A tyrosine on a loop is the most distinctive residue of this site, which is otherwise mostly helical and mixes leucines and small residues with charged side chains. The target is an NTP pyrophosphohydrolase MazG-like domain-containing protein from Alphaproteobacteria, possibly just one domain of it, and the binder is a 77-residue, three-helix minibinder. All structures and outcomes here are predictions, with no measured affinities behind them.

Target: MTTAHDPVADFLDAHGLNCRIEERLLDISSELGEVSKEALKSSGYGNRPTVVSDDMAEEIADLLFSVHALAVEAGHSPADLLEKAIRKYERRMADKGDAGSGR

Starting binder: GEHLFLLFKMLREAKTKEAKVKLYRQIIKVLKRAVENYKEAYKYSKDKEARKFYLSQVKSLKKAIKRYEKELEEVKS

Predicted starting complex, target first:
């Protein structure tokens, strides 16, 4: 294969799984709800520290897929969006953490 | 968990009234489970902003449920 590709984009196209943006947003909210439920279960509903259980990790993977799919369908490279976000956060931290040249 | 986008795809491809009804019921079930998950998160959260977020998700998902319930009834009629 000589063409660069994104495995989620390939999966969506191969299986005809493209959706409207509104449907992707509902899917994302549903998966985040599942992550929230697993977090509660892991802490005994607030009685102990929250941990990332195997069940929670599975729901995180589903959420990750759903967000990735939204980016692809919006016409963006998920890797590029993430890199852009990271550079933005790094710039913001540098601006707020910069004590000036006298340090 | 059960992905709504798979159900939406199957719904678009469904050829019969019976298949569409079944898929709408599945979509509504997943949305109702999401509502219950956010209600539980709200119940056990003490953080004001987190509670506000959970309620906003409940409200948004309930609106979606009403829309799909209406569509389900239209398909059944």
């Amino acid at each position: 294969m000589t063409t660069a590709h994104d495995p989620v984009a390939d999966f969506l196209d191969a299986h005809g799984l493209n959706c409207r943006i509104e449907e992707r947003l509902l899917d994302i909210s549903s998966e985040l709800g599942e992550v929230s439920k697993e977090a509660l279960k892991s802490s005994g509903y607030g009685n102990r520290p929250t941990v990332v259980s195997d069940d929670m990790a599975e729901e995180i993977a589903d959420l990750l897929f759903s967000v990735h799919a939204l980016a692809v369908e919006a016409g963006h490279s998920p890797a590029d969006l993430l890199e852009k976000a990271i550079r933005k956060y790094e710039r913001r931290m540098a601006d707020k953490g910069d004590a000036g040249s006298g340090r | 968990g059960e992905h709504l986008f798979l159900l939406f795809k199957m719904l678009r491809e469904a050829k019969t009234k019976e298949a569409k009804v079944k898929l709408y019921r599945q979509i509504i079930k997943v949305l109702k489970r999401a509502v219950e998950n956010y209600k539980e998160a709200y119940k056990y959260s003490k953080d004001k902003e987190a509670r506000k977020f959970y309620l906003s998700q409940v409200k948004s998902l309930k609106k979606a449920i009403k829309r799909y319930e209406k569509e389900l009834e239209e398909v059944k009629s």

The binder's first helix lies against target L17, E23, L26 and D27. Its second runs along target S29 to K37 and reaches that tyrosine, Y45, while its third touches target L26, S29 and L32. Mutations are always in the binder, and each design is compared with the parent sequence, meaning the best one so far.

## Design 1: positions 12 and 37

R12->L + N37->K ranks far worse. In the parent sequence, binder R12 forms a salt bridge with target E23 and a hydrogen bond to the target N18 backbone, while binder N37 hydrogen-bonds to target E34. Leucine cannot replace those polar bonds, and the new lysine risks repulsion from the target's own K37. The mutant cannot be placed reliably on the target, so either explanation is only an inference.

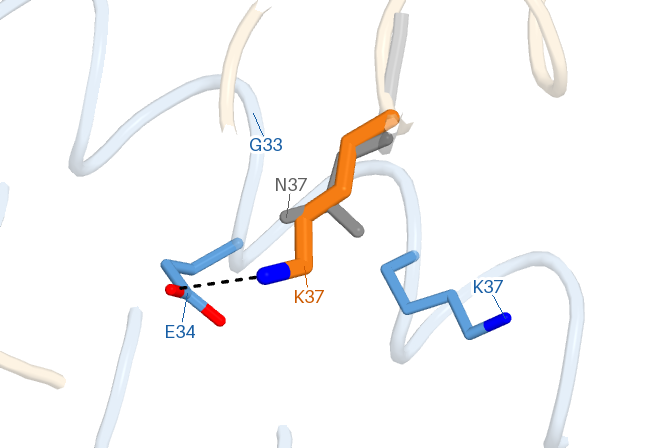
N37->K beside target G33, E34 and K37, with the old side chain gray, the new one orange and target residues blue. Throughout, dashed lines are the polar contacts of just the one model drawn; a bond that most other predictions lack is treated as absent in the text.

## Design 2: positions 8 and 68

With F8->H + Y68->Q, predicted binding is weaker. Binder F8 originally rests against target E23, and binder Y68 grazes target E23 and L26. Both replacements are smaller and more polar, which may strip nonpolar cover from this patch, but the new complex is too uncertain to show it.

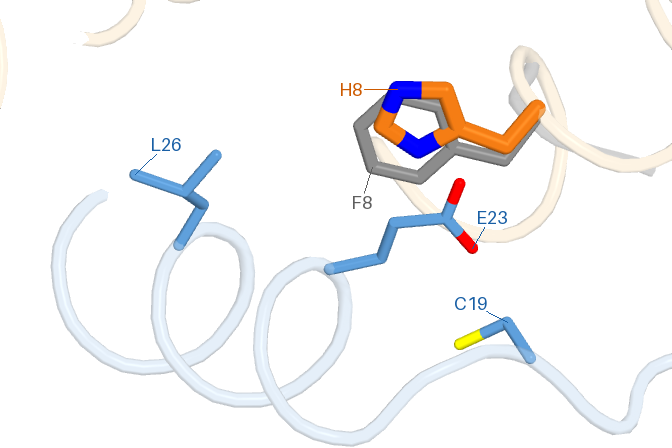
F8->H with target C19, E23 and L26.

## Design 3: positions 1 and 4

G1->P + L4->M leaves the ranking about the same. Binder P1 lacks glycine's backbone hydrogen bonds to target E59 and D62. Binder M4 keeps leucine's contacts with target L26 and D27 and also reaches S30, suggesting that another flexible, nonpolar side chain can fill this spot. The parent sequence stays.

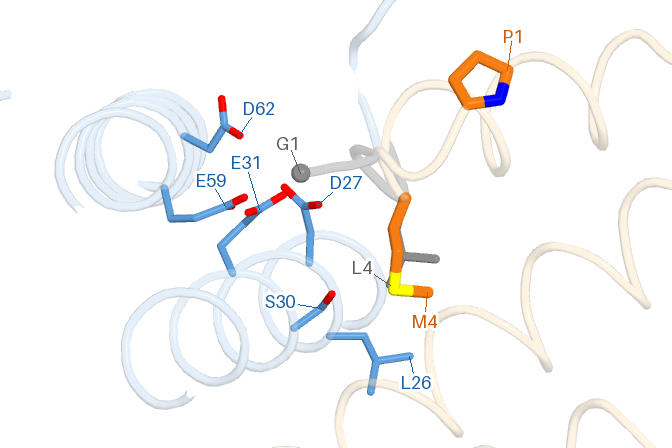
L4->M and G1->P with target L26, D27, S30, E31, E59 and D62.

## Design 4: positions 5 and 12

Predicted affinity hardly moves with F5->I + R12->A. Binder I5 still meets target L17 and R24, exchanging target F65 for C19 and D27, while binder A12 loses arginine's salt bridge and hydrogen bond. Those bonds appear dispensable in this combination, so their loss alone is a doubtful explanation for design 1. Neither mutation is kept.

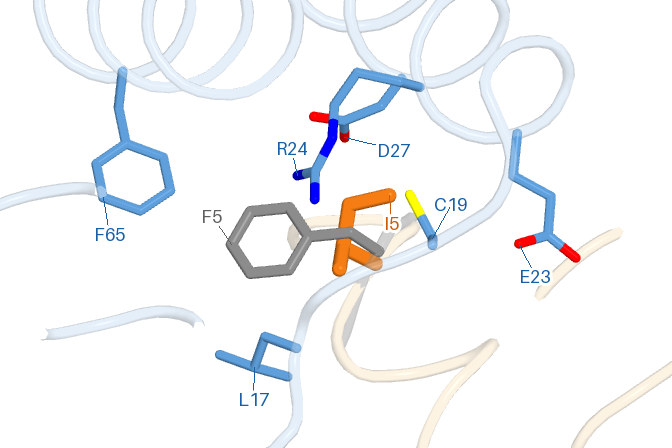
F5->I with target L17, C19, E23, R24, D27 and F65.

## Design 5: positions 4 and 38

L4->N + Y38->R is far inferior by the score. Binder L4 normally sits against target L26 and D27. Binder Y38 covers target S29, L32 and G33 and hydrogen-bonds to the backbone there. Because glycine has no side chain, it leaves a flat surface that plausibly suits a ring better than a charged chain. No dependable binding arrangement emerges, and either mutation could be responsible.

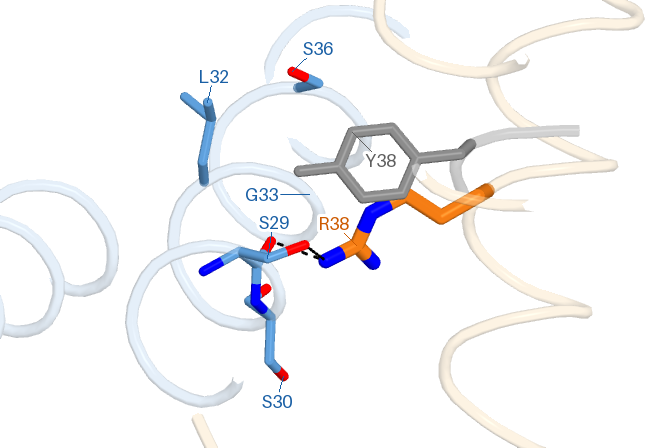
Y38->R with target S29, S30, L32, G33 and S36.

## Design 6: positions 4 and 8

For L4->H + F8->H, predicted affinity decreases sharply. These binder positions lie one helical turn apart, together covering target E23, L26 and D27. Histidine offers bulk but is much more polar than leucine or phenylalanine, so the pair may spoil a continuous nonpolar face. The modelled placement is too unreliable to confirm this.

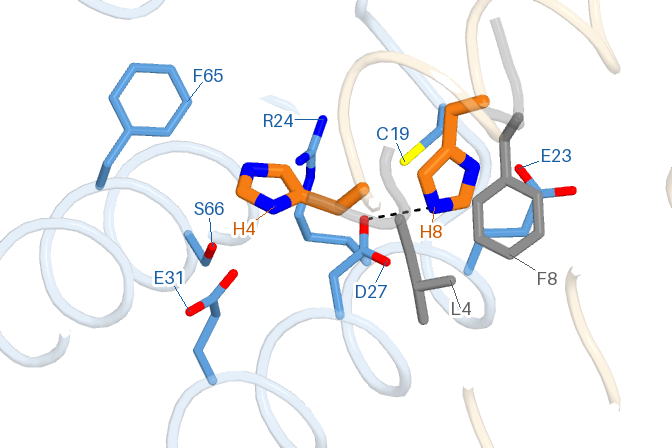
L4->H and F8->H with target C19, E23, R24, D27, E31, F65 and S66.

## Design 7: positions 40 and 44

The combination E40->R + Y44->E ranks worse. In the parent sequence, binder Y44 leans on target L40 and Y45, which binder E40 only brushes. Glutamate is probably a poor substitute for a ring beside these hydrophobic residues, though the arginine may contribute too. The mutant's own contacts remain unresolved.

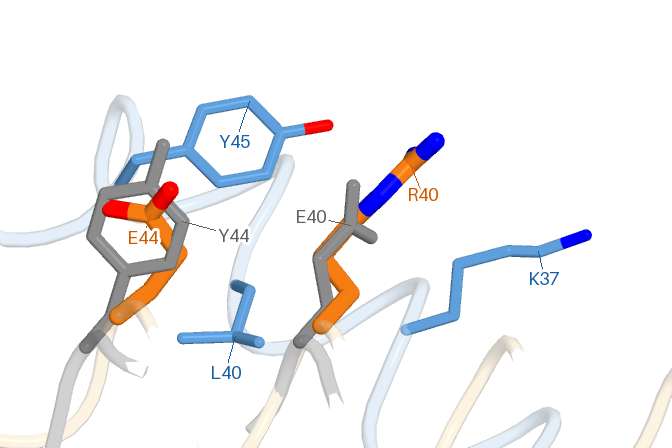
Y44->E and E40->R with target K37, L40 and Y45.

## Design 8: position 54

Y54->Q ranks better and becomes the parent sequence. The tyrosine only skims target S36, and the glutamine makes no lasting contact. Elsewhere, binder F5 gains contact with target D27, binder Y38 loses target L32, and binder G1 loses its backbone hydrogen bonds. The binder may settle a little differently, but the contacts do not clearly explain the gain.

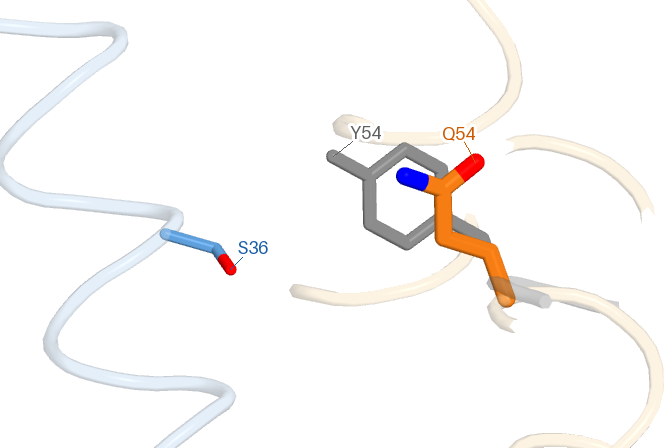
Y54->Q beside target S36.

## Design 9: positions 30 and 53

Predicted binding weakens with V30->G + F53->V. Binder F53 reaches target L32, whereas the shorter valine does not. Binder V30 has only a marginal contact with target S30, and glycine has none that persists. Lost hydrophobic packing and glycine's tendency to loosen a helix are both plausible costs, and new contacts from binder G1 and L4 do not make up the difference.

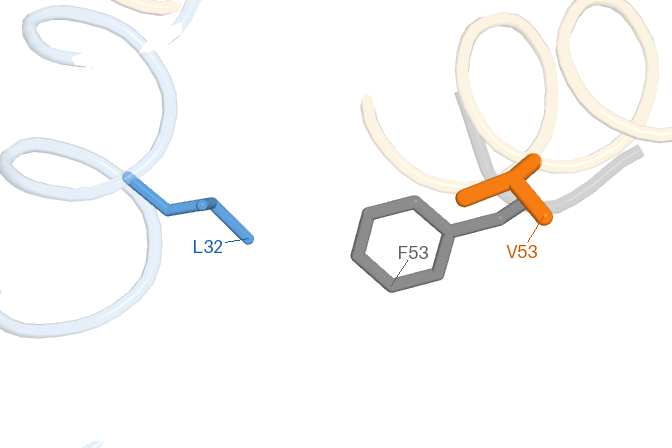
F53->V beside target L32.

## Design 10: position 10

M10->K is essentially level by the score. Neither side chain makes sustained contact with the target, which fits a position that can accept a charge without disturbing the interface. The parent sequence retains methionine.

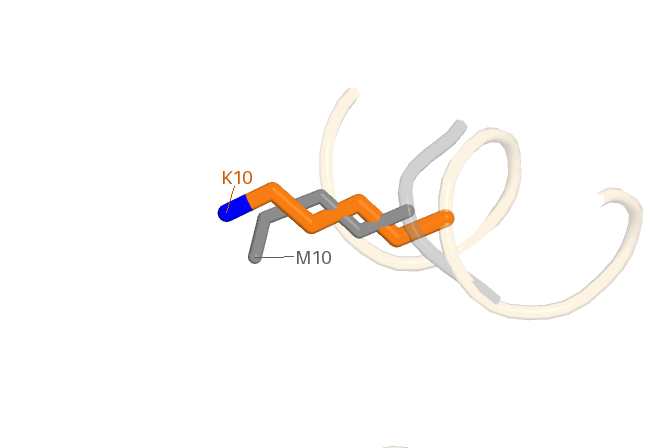
M10->K, with no target residue close enough to be drawn.

## Design 11: positions 4 and 8

L4->K + F8->K makes predicted binding much weaker, and the binder has no well-defined position on the target. Lysines might seem a natural match for target E23 and D27, but the original residues pack against these acids and target L26. Together with designs 5 and 6, this suggests that the patch favors nonpolar cover over polar or oppositely charged partners.

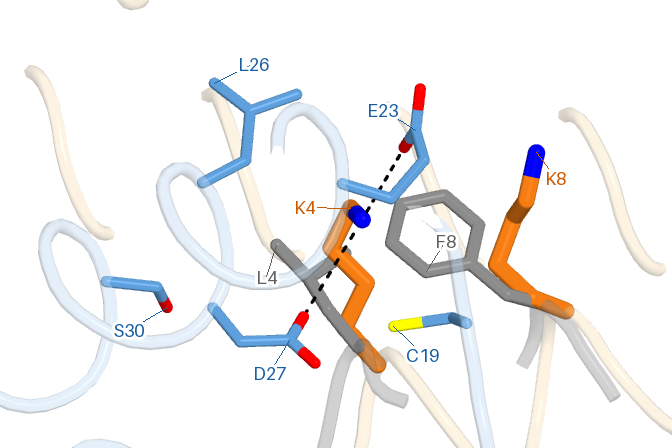
L4->K and F8->K with target C19, E23, L26, D27 and S30.

## Design 12: positions 44 and 61

Y44->W + L61->D is inferior by the score. Binder W44 preserves the contacts with target L40 and Y45. Binder D61 gains a hydrogen bond to target S29, where leucine lightly touches S29 and L26. Shielding a carboxylate from water may cost more than that bond returns, although a penalty from the bulkier tryptophan cannot be excluded.

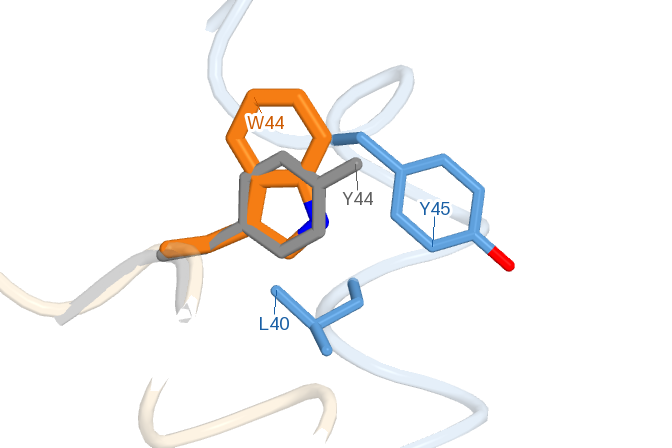
Y44->W with target L40 and Y45.

## Design 13: position 30

With V30->A, predicted affinity is about unchanged, so the parent sequence stands. Alanine gives up valine's faint contact with target S30 at no evident cost. Design 9 therefore more likely suffers from glycine itself or from losing binder F53.

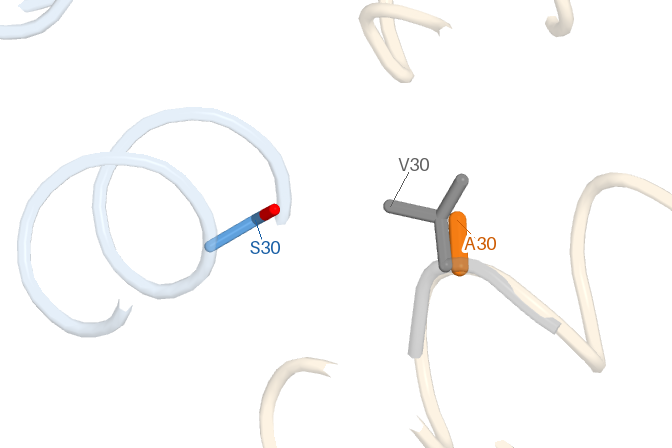
V30->A beside target S30.

## Design 14: positions 34 and 37

A34->T + N37->R is superior by the score, and both mutations enter the parent sequence. Binder T34 sits against target S30, as alanine does. Binder R37 still lies over target G33 and K37, but forms a salt bridge with target E34 where asparagine offers a hydrogen bond. That pairing may outweigh the like charge of target K37 and some contacts lost by binder Y38, but this design cannot separate the two mutations.

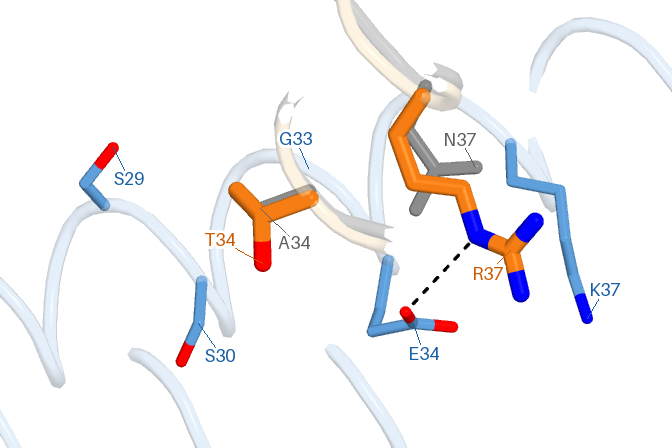
N37->R and A34->T with target S29, S30, G33, E34 and K37.

## Design 15: position 37

The reversion R37->N ranks worse. The salt bridge to target E34 becomes a hydrogen bond again, and binder F8, R12 and E40 each lose a contact, although binder Y38 regains its bond to the target G33 backbone. With T34 held constant, this isolates a benefit from arginine, which stays. Lysine here accompanies a large drop in design 1, so positive charge alone may not suffice.

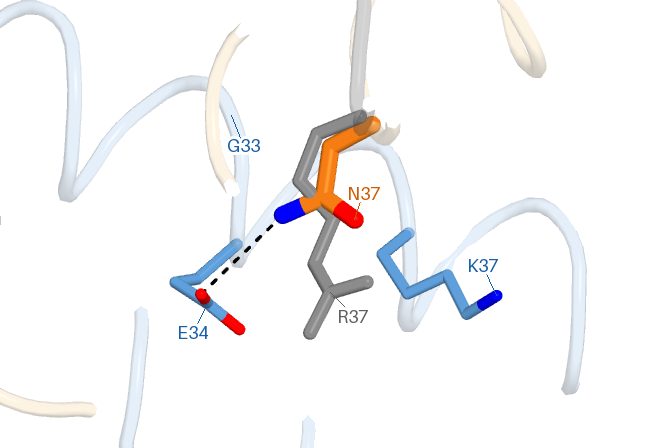
R37->N with target G33, E34 and K37.

## Design 16: positions 1 and 10

Predicted affinity increases with G1->P + M10->K, and both are kept. Neither position holds a persistent target contact before or after, but neighboring binder K9 gains a hydrogen bond to the target H15 backbone. Both mutations appear in earlier neutral designs, so the effect may depend on their pairing or on the updated parent sequence. The contacts leave the cause open.

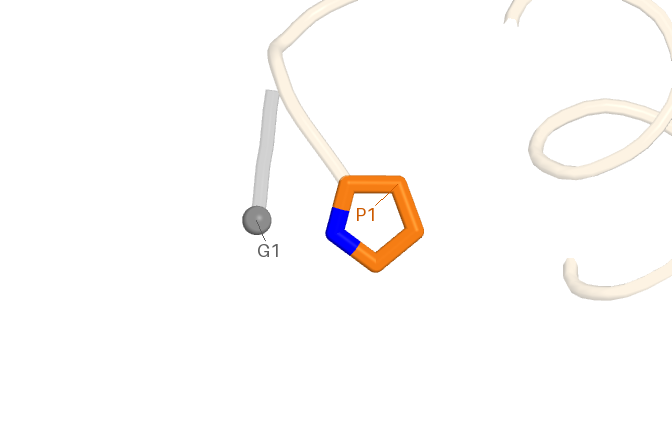
G1->P, with no target residue close enough to be drawn.

## What the target wants

Design 16 is the best overall, carrying G1->P + M10->K + A34->T + N37->R + Y54->Q. It ranks far better than the start, and its interface is predicted with confidence.

Final binder: PEHLFLLFKKLREAKTKEAKVKLYRQIIKVLKRTVERYKEAYKYSKDKEARKFQLSQVKSLKKAIKRYEKELEEVKS

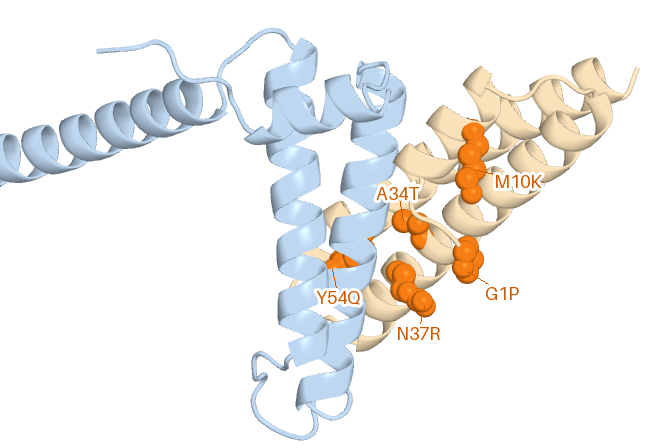
The whole final complex, with the target pale blue, the binder pale orange and side chains that differ from the start as orange spheres.

The predictions favor nonpolar side chains at binder positions 4, 5 and 8, covering target L17, C19, E23, L26, D27 and F65. Methionine at 4 and isoleucine at 5 appear tolerable. Along the second helix, they favor arginine at 37 opposite target E34, the best-isolated contact preference, with tyrosine at 38 over target S29 and G33. Aromatic residues at binder 44 and 53 appear to suit target Y45 and L32, respectively, though that evidence comes from paired mutations. Away from these contacts, glutamine is preferred to tyrosine at binder 54, and position 30 accepts alanine.

The clearest thing to avoid is polar or charged replacement at binder positions 4 and 8, even with acidic target residues nearby. Trading aromatic packing for a charge at 38 or 44, introducing aspartate at 61 and putting glycine at 30 also accompany weaker predicted binding, though none is tested alone.